Client: The target is an acylphosphatase from Lactobacillaceae: MITNEIIVHGLVQGVGFRFMTKLVADQLHVFGTVENLANGDVRIVAQADSETMTHFLTKIKASPSPSGHVETMQVRELTDVQPLHSFRVTG

The starting nanobody, numbered sequentially along its chain, is: QVQLQESGGGLVQAGGSLRLSCTTSGLTSGIDAVSWFRQAPGEEREFVGAIRKSTGSTDYADSVKGRFTISRDNAKNTFYLQMNSLKTEDTAVYYCAALVRLSSSRPGFKTYWGQGTQVTVSS

Predicted structure:
Amino acid sequence: MITNEIIVHGLVQGVGFRFMTKLVADQLHVFGTVENLANGDVRIVAQADSETMTHFLTKIKASPSPSGHVETMQVRELTDVQPLHSFRVTG
Amino acid sequence: QVQLQESGGGLVQAGGSLRLSCTTSGLTSGIDAVSWFRQAPGEEREFVGAIRKSTGSTDYADSVKGRFTISRDNAKNTFYLQMNSLKTEDTAVYYCAALVRLSSSRPGFKTYWGQGTQVTVSS
């Protein structure tokens, strides 16, 4: 199990990005959260095995929303994270 | 495969209301969500809102939040977009789209689009 923080920059707020990120996460059985940041970015916390994480990151980079566009994606592994059991839109 | 047909578009004065319908047919059991998009001439297709089939959870673009409501009728395989307090800026072709699971063994969705229905808001 890997836990990553993913900061997504681009046309990612107000375009259904968080909604459709949750659809992808639920399909892949990725646990975590997604929220809008005040600067216009989207923050994702994702917890999954390595293979699943690769699929998830690929889908996010390509934008889960037809109206969205991902310009950059910064991925940072988190340590000492509690196990998660759902994927939630938090903000 | 899934087929979608929009209806309910037309000409309406600013401040008015319309309800659009999106009837789904074919292999509809795989639909996870239905989303509404719109496109004005010379512009890219813009997200309007979406509803998750399993939970009824919704999301909306900021430009329509509080004025538009998405709902569904499970028995009729039909999804609705209720548009209130319409503005001339809402003039566009409105499309519904179904996000359909690819397969039980393959992650991702295929998006199926309707043909669109014209909404024209006059001052």
């Amino acid at each position: 199990m890997i836990t990553n923080e993913i900061i997504v920059h681009g046309l990612v707020q107000g375009v259904g990005f968080r909604f459709m990120t949750k659809l992808v996460a639920d399909q892949l059985h990725v646990f975590g959260t997604v929220e809008n940041l005040a600067n216009g970015d989207v923050r994702i916390v994702a917890q999954a095995d390595s293979e699943t994480m690769t699929h998830f990151l690929t889908k996010i980079k390509a934008s889960p929303s037809p109206s969205g566009h991902v310009e950059t994606m910064q991925v940072r592994e988190l340590t000492d994270v509690q196990p998660l059991h759902s994927f939630r839109v938090t903000g | 495969q899934v087929q979608l047909q929009e209806s309910g578009g037309g000409l309406v004065q600013a401040g008015g209301s319309l309800r659009l319908s999106c009837t789904t047919s074919g292999l509809t059991s795989g639909i996870d969500a239905v989303s509404w998009f719109r496109q004005a001439p010379g512009e890219e297709r813009e997200f309007v809102g979406a509803i998750r089939k399993s939970t009824g959870s919704t999301d909306y673009a900021d430009s329509v939040k509080g004025r538009f409501t998405i709902s569904r009728d499970n028995a009729k395989n039909t999804f609705y977009l209720q548009m209130n307090s319409l503005k001339t800026e809402d003039t566009a072709v409105y499309y519904c789209a179904a996000l359909v699971r690819l397969s039980s063994s393959r992650p991702g969705f295929k998006t199926y689009w309707g043909q669109g229905t014209q909404v024209t808001v006059s001052s």

Where does it sit?

Consultant: On a largely helical patch: target F19, M20, L23 and V24 form a hydrophobic center, bordered by R18, K22, D26, Q27, L28 and K59. Loop residues G14 to G16, P66 and S67 and strand residue V89 complete the site. Every structure and binding outcome here is computed, not measured.

Client: Take R52->I + G108->W. In CDR2, R52 rests on target F19 and L23 and forms a salt bridge with D26, close to positively charged K22. In CDR3, G108 makes a backbone hydrogen bond to target Q27. Is affinity gained or lost?

Consultant: Predicted affinity falls sharply, and no reliable pose emerges. Losing the salt bridge or adding tryptophan's bulk could be responsible; this round cannot separate them.

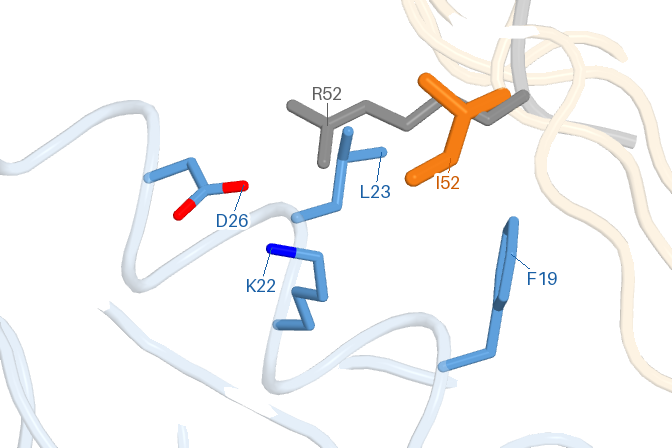
R52->I beside target F19, K22, L23 and D26, with the old side chain gray, the new one orange and target residues blue. Only one of the repeated predictions is pictured each time, with dashes for its possible hydrogen bonds; the discussion ignores those that don't recur across predictions.

Client: CDR3's L99 lies against target M20. Does L99->I raise, lower or preserve binding?

Consultant: It lowers predicted binding. Isoleucine still meets M20, and binder P107 picks up target Q27, so the contacts don't explain the drop.

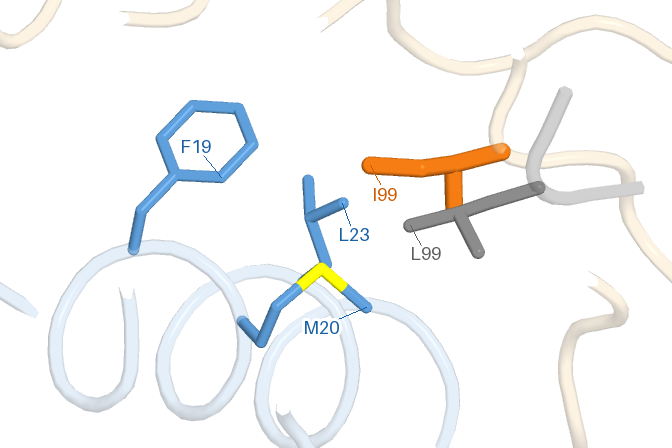
L99->I with target F19, M20 and L23.

Client: CDR1's S35 only grazes target M20. Does S35->N cost us anything?

Consultant: Yes, a great deal of predicted binding, leaving the placement uncertain. There may be too little room for a larger polar group.

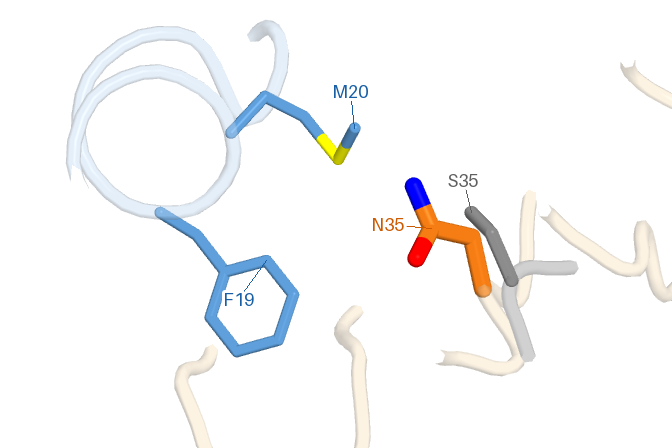
S35->N with target F19 and M20.

Client: CDR2's S57 brushes target F19, and CDR3's R106 brushes target Q27. Does S57->Q + R106->M impair binding?

Consultant: No, modelled binding stays about level. Both remain peripheral, with Q57 also skimming target K22, which probably explains the tolerance. Binder P107 gains a backbone hydrogen bond to target K59, but the swaps are not kept.

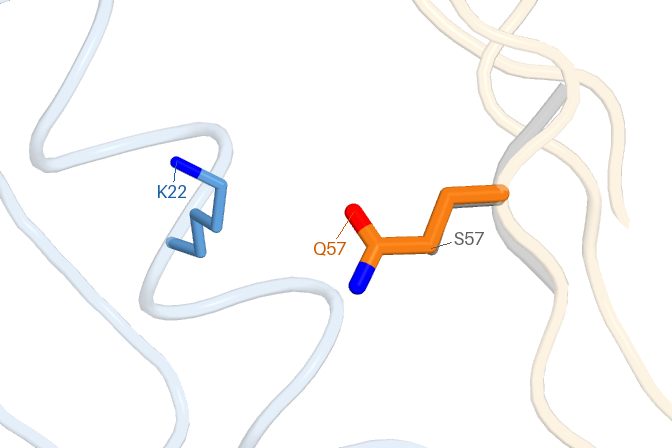
S57->Q near target K22.

Client: If R52->M alone replaced the arginine touching target F19, L23 and D26, would binding suffer?

Consultant: Yes, it is expected to. Methionine keeps F19 and L23, and binder F37 gains target M20, but the salt bridge disappears. Leaving D26 without a polar partner may be the cost.

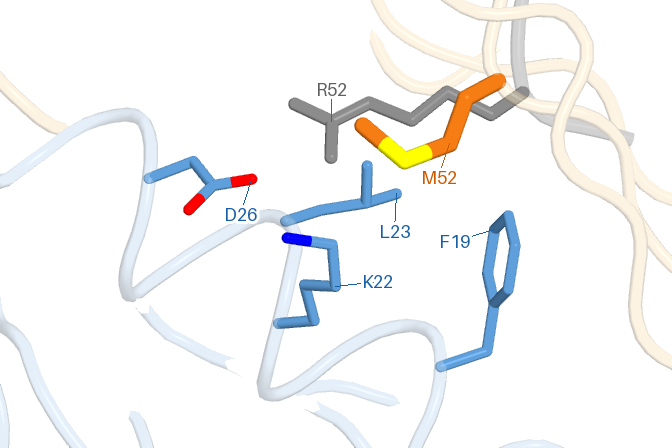
R52->M with target F19, K22, L23 and D26.

Client: Tell me whether L99->D, at the contact with target M20, gains or loses affinity.

Consultant: It loses heavily in the prediction, with no dependable pose. Burying a carboxylate against a hydrophobic surface is probably too costly.

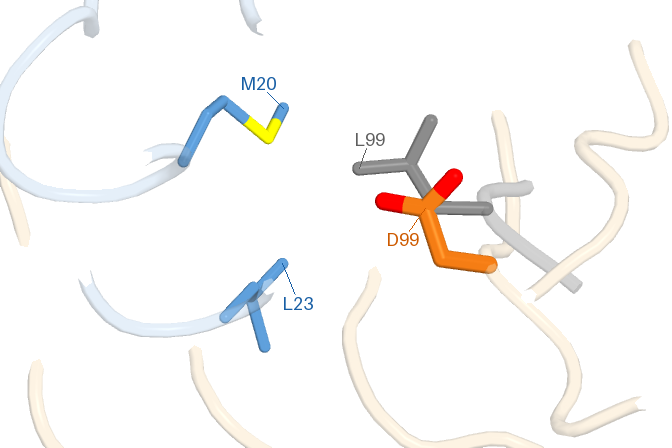
L99->D with target M20 and L23.

Client: G108 bonds to target Q27 through its backbone. Does G108->S raise, lower or preserve binding?

Consultant: It greatly lowers computed binding, and the pose becomes uncertain. Even a small side chain seems unwelcome, suggesting tight space or a backbone shape that favors glycine.

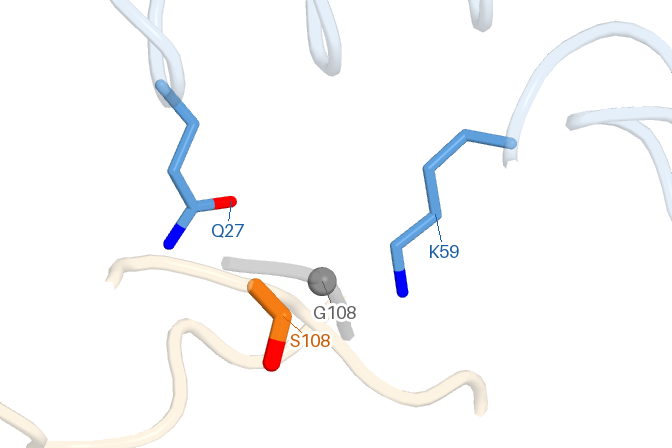
G108->S with target Q27 and K59.

Client: CDR2's D59 sits against target F19. Does D59->R cost us anything?

Consultant: No, predicted binding roughly holds. Arginine touches F19 and V89 but brings its charge near target R18, perhaps offsetting the extra packing. Elsewhere, binder F47 and P107 gain backbone hydrogen bonds, F37 trades target P66 for M20, and R52 loses packing on F19 and D26. The parent sequence stays.

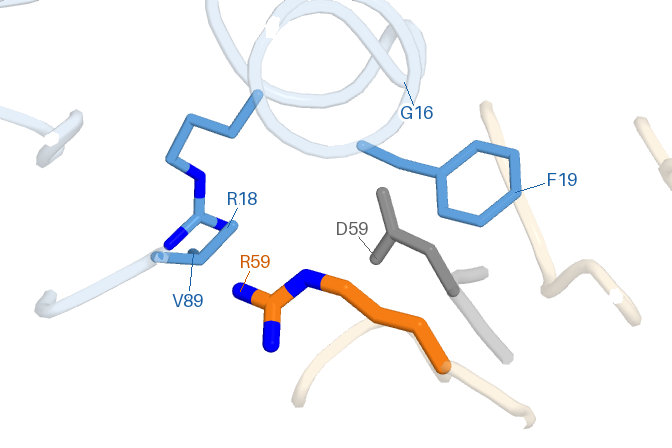
D59->R with target G16, R18, F19 and V89.

Client: CDR2's A50 also touches target F19. Does A50->V impair binding?

Consultant: Yes, severely by the prediction, and no convincing complex forms. The F19 ring probably needs the space that alanine leaves.

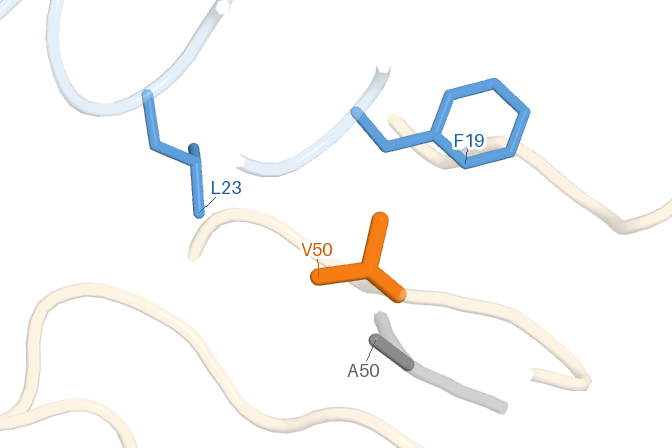
A50->V with target F19 and L23.

Client: Both R52 and D59 touch target F19, with R52 also on L23 and D26. With R52->Q + D59->L, would binding suffer?

Consultant: No, predicted binding improves, and both swaps enter the parent sequence. Q52 keeps F19 and L23, while L59 lies against R18 and F19. Binder F47 and P107 gain backbone hydrogen bonds to target G14 and K59, respectively, and F37 moves from P66 to M20. Leucine plausibly suits the aromatic ring, while glutamine stays polar without repelling K22. Neither swap can be credited alone.

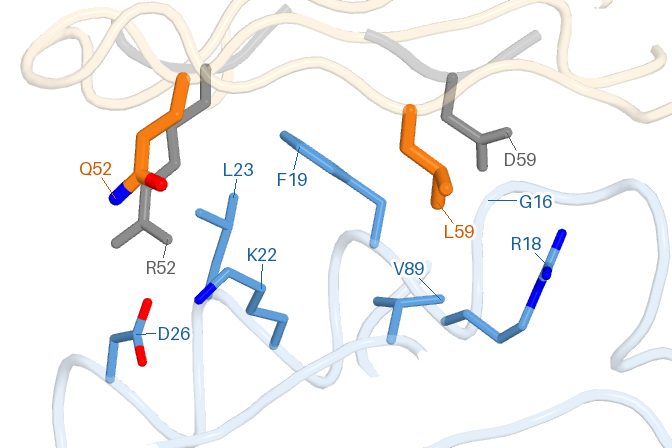
R52->Q + D59->L with target R18, F19, K22, L23, D26 and V89.

Client: CDR3's R101 has only a glancing contact with target Q27. Does R101->Q gain or lose affinity?

Consultant: Neither; computed affinity is about unchanged. Glutamine makes the same faint contact, so the charge seems dispensable. R101 stays.

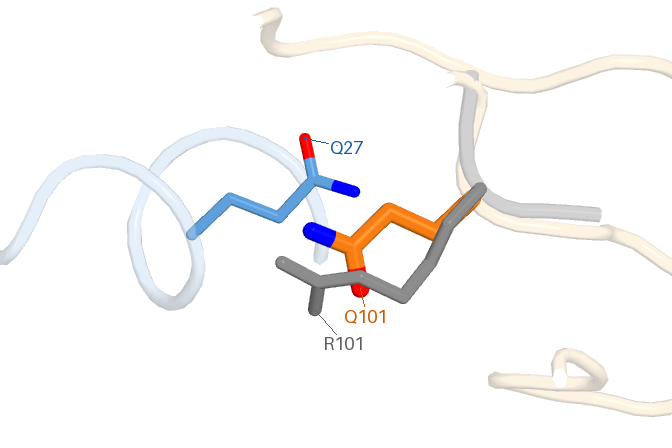
R101->Q near target Q27.

Client: Q52 now rests on target F19 and L23. Indicate whether Q52->K raises, lowers or preserves binding.

Consultant: It lowers modelled binding. Lysine leaves F19 and only skims L23, and binder L59 loses target R18. No salt bridge to D26 appears, so the charge may sit uncompensated near K22.

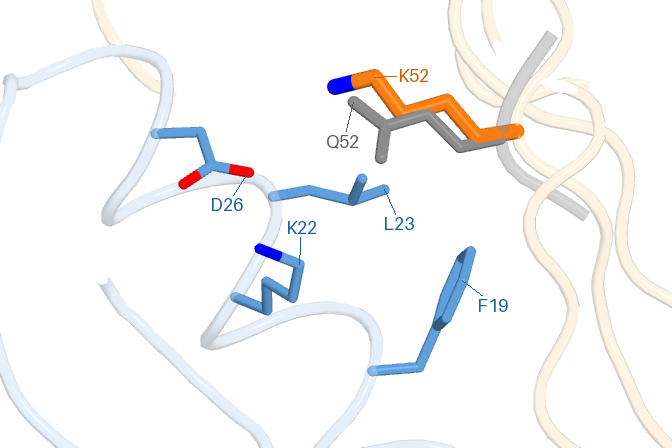
Q52->K with target F19, K22, L23 and D26.

Client: CDR1's V34 makes no consistent contact with the target. Does V34->M cost us anything?

Consultant: No, it gains predicted binding and joins the parent sequence. Methionine makes no consistent contact either, and binder W113 loses target P66, so the contacts offer no explanation. This position usually faces the nanobody's core, and better internal packing might support the loops.

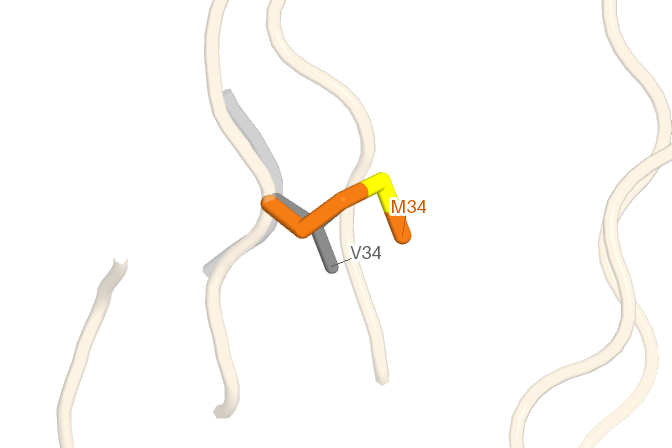
V34->M, with no target residue near enough to draw.

Client: Does G108->H, at the backbone hydrogen bond to target Q27, impair binding?

Consultant: Yes, the predicted loss is large. Histidine holds no lasting target contact, and binder F37 loses M20. As with serine, a side chain here probably disturbs the loop's fit.

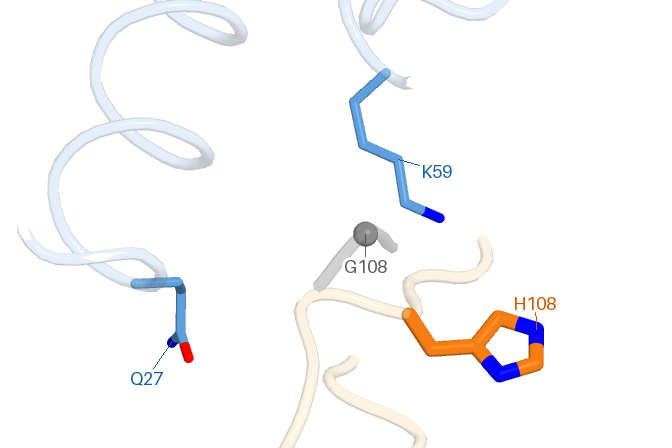
G108->H with target Q27 and K59.

Client: CDR1's A33 touches target F19 and L23. If we made A33->F, would binding suffer?

Consultant: Yes, it is expected to suffer badly. Phenylalanine touches both residues, and binder F47 reaches F19, but Q52 loses both and F37 loses M20. The ring seems to crowd out its neighbor.

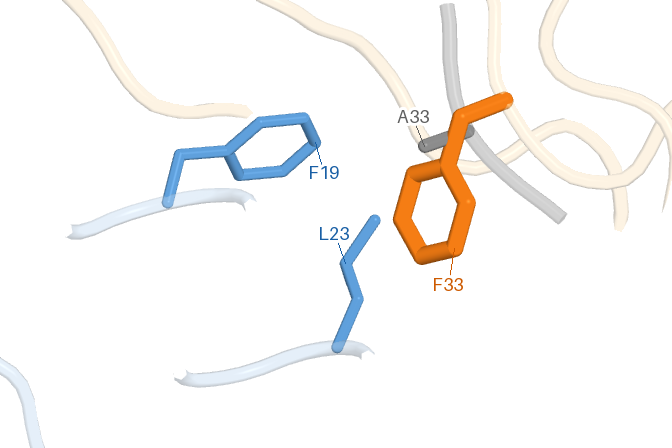
A33->F with target F19 and L23.

Client: In CDR3, R101 grazes target Q27 and L102 grazes target K59. Tell me whether R101->L + L102->N gains or loses affinity.

Consultant: It loses predicted affinity. L101 settles on L23, V24 and Q27, N102 makes a backbone hydrogen bond to Q27, and binder F109 and W113 pick up target P64 and P66, respectively. But binder P107 loses L28 and K59, including its hydrogen bond. The new contacts may come at the expense of a better loop arrangement, though neither swap can be singled out.

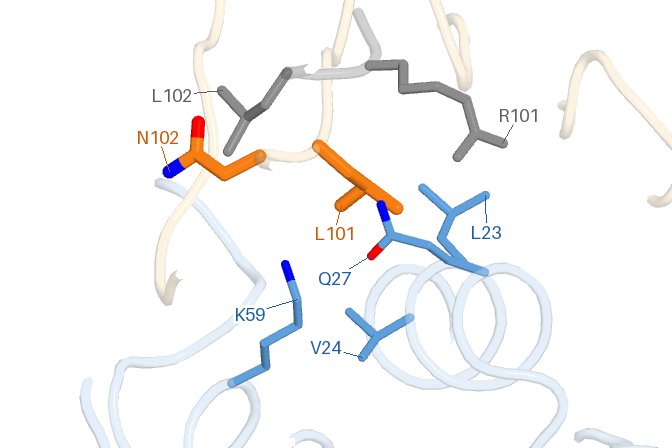
R101->L + L102->N with target L23, V24, Q27 and K59.

Client: L99 still lies against target M20. In the current parent sequence, does L99->I raise, lower or preserve binding?

Consultant: It raises predicted binding and is kept. Isoleucine now touches both M20 and L23, and binder F109 gains M20 as F37 loses it. The same swap was unfavorable in the starting sequence, so the intervening changes may have shifted the fit to suit its branching.

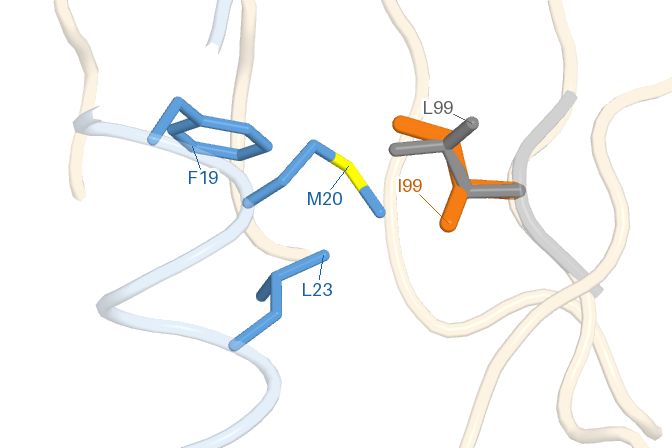
L99->I in the updated parent sequence, with target F19, M20 and L23.

Client: Which design comes out best overall?

Consultant: The one carrying V34->M + R52->Q + D59->L + L99->I. Its predicted binding is far better than the start's, with a confidently modelled interface in which Q52 also hydrogen-bonds to target D26. Its sequence is: QVQLQESGGGLVQAGGSLRLSCTTSGLTSGIDAMSWFRQAPGEEREFVGAIQKSTGSTLYADSVKGRFTISRDNAKNTFYLQMNSLKTEDTAVYYCAAIVRLSSSRPGFKTYWGQGTQVTVSS

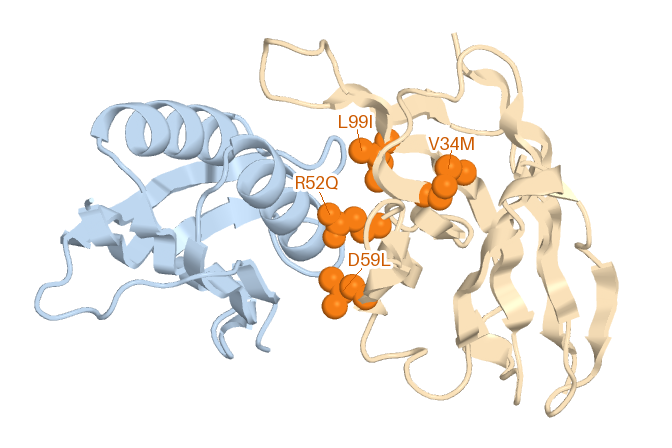
The whole final complex, with the target pale blue, the binder pale orange and side chains that differ from the start as orange spheres.

Client: What does this target want from a binder?

Consultant: The predictions favor close hydrophobic packing over target F19, M20 and L23. Around F19, that means small alanines at binder 33 and 50, with leucine at 59 alongside neutral, polar glutamine at 52. Position 99 needs an aliphatic side chain on M20, the better shape depending on the rest of the binder.

They also favor an undisturbed CDR3, with P107 against target L28 and K59, glycine at 108 bonding to Q27, and F109 covering M20, L23, V24 and Q27. In the framework, F47 meets target G14 to G16 and F37 meets V15, while methionine at 34 appears to help indirectly.

Avoid enlarging binder positions 33, 35, 50 or 108, or placing an acid at 99 or lysine at 52. The swaps at 57 and 106, and glutamine at 101, make little predicted difference, and extra contacts offer no assurance of a gain when they displace existing ones.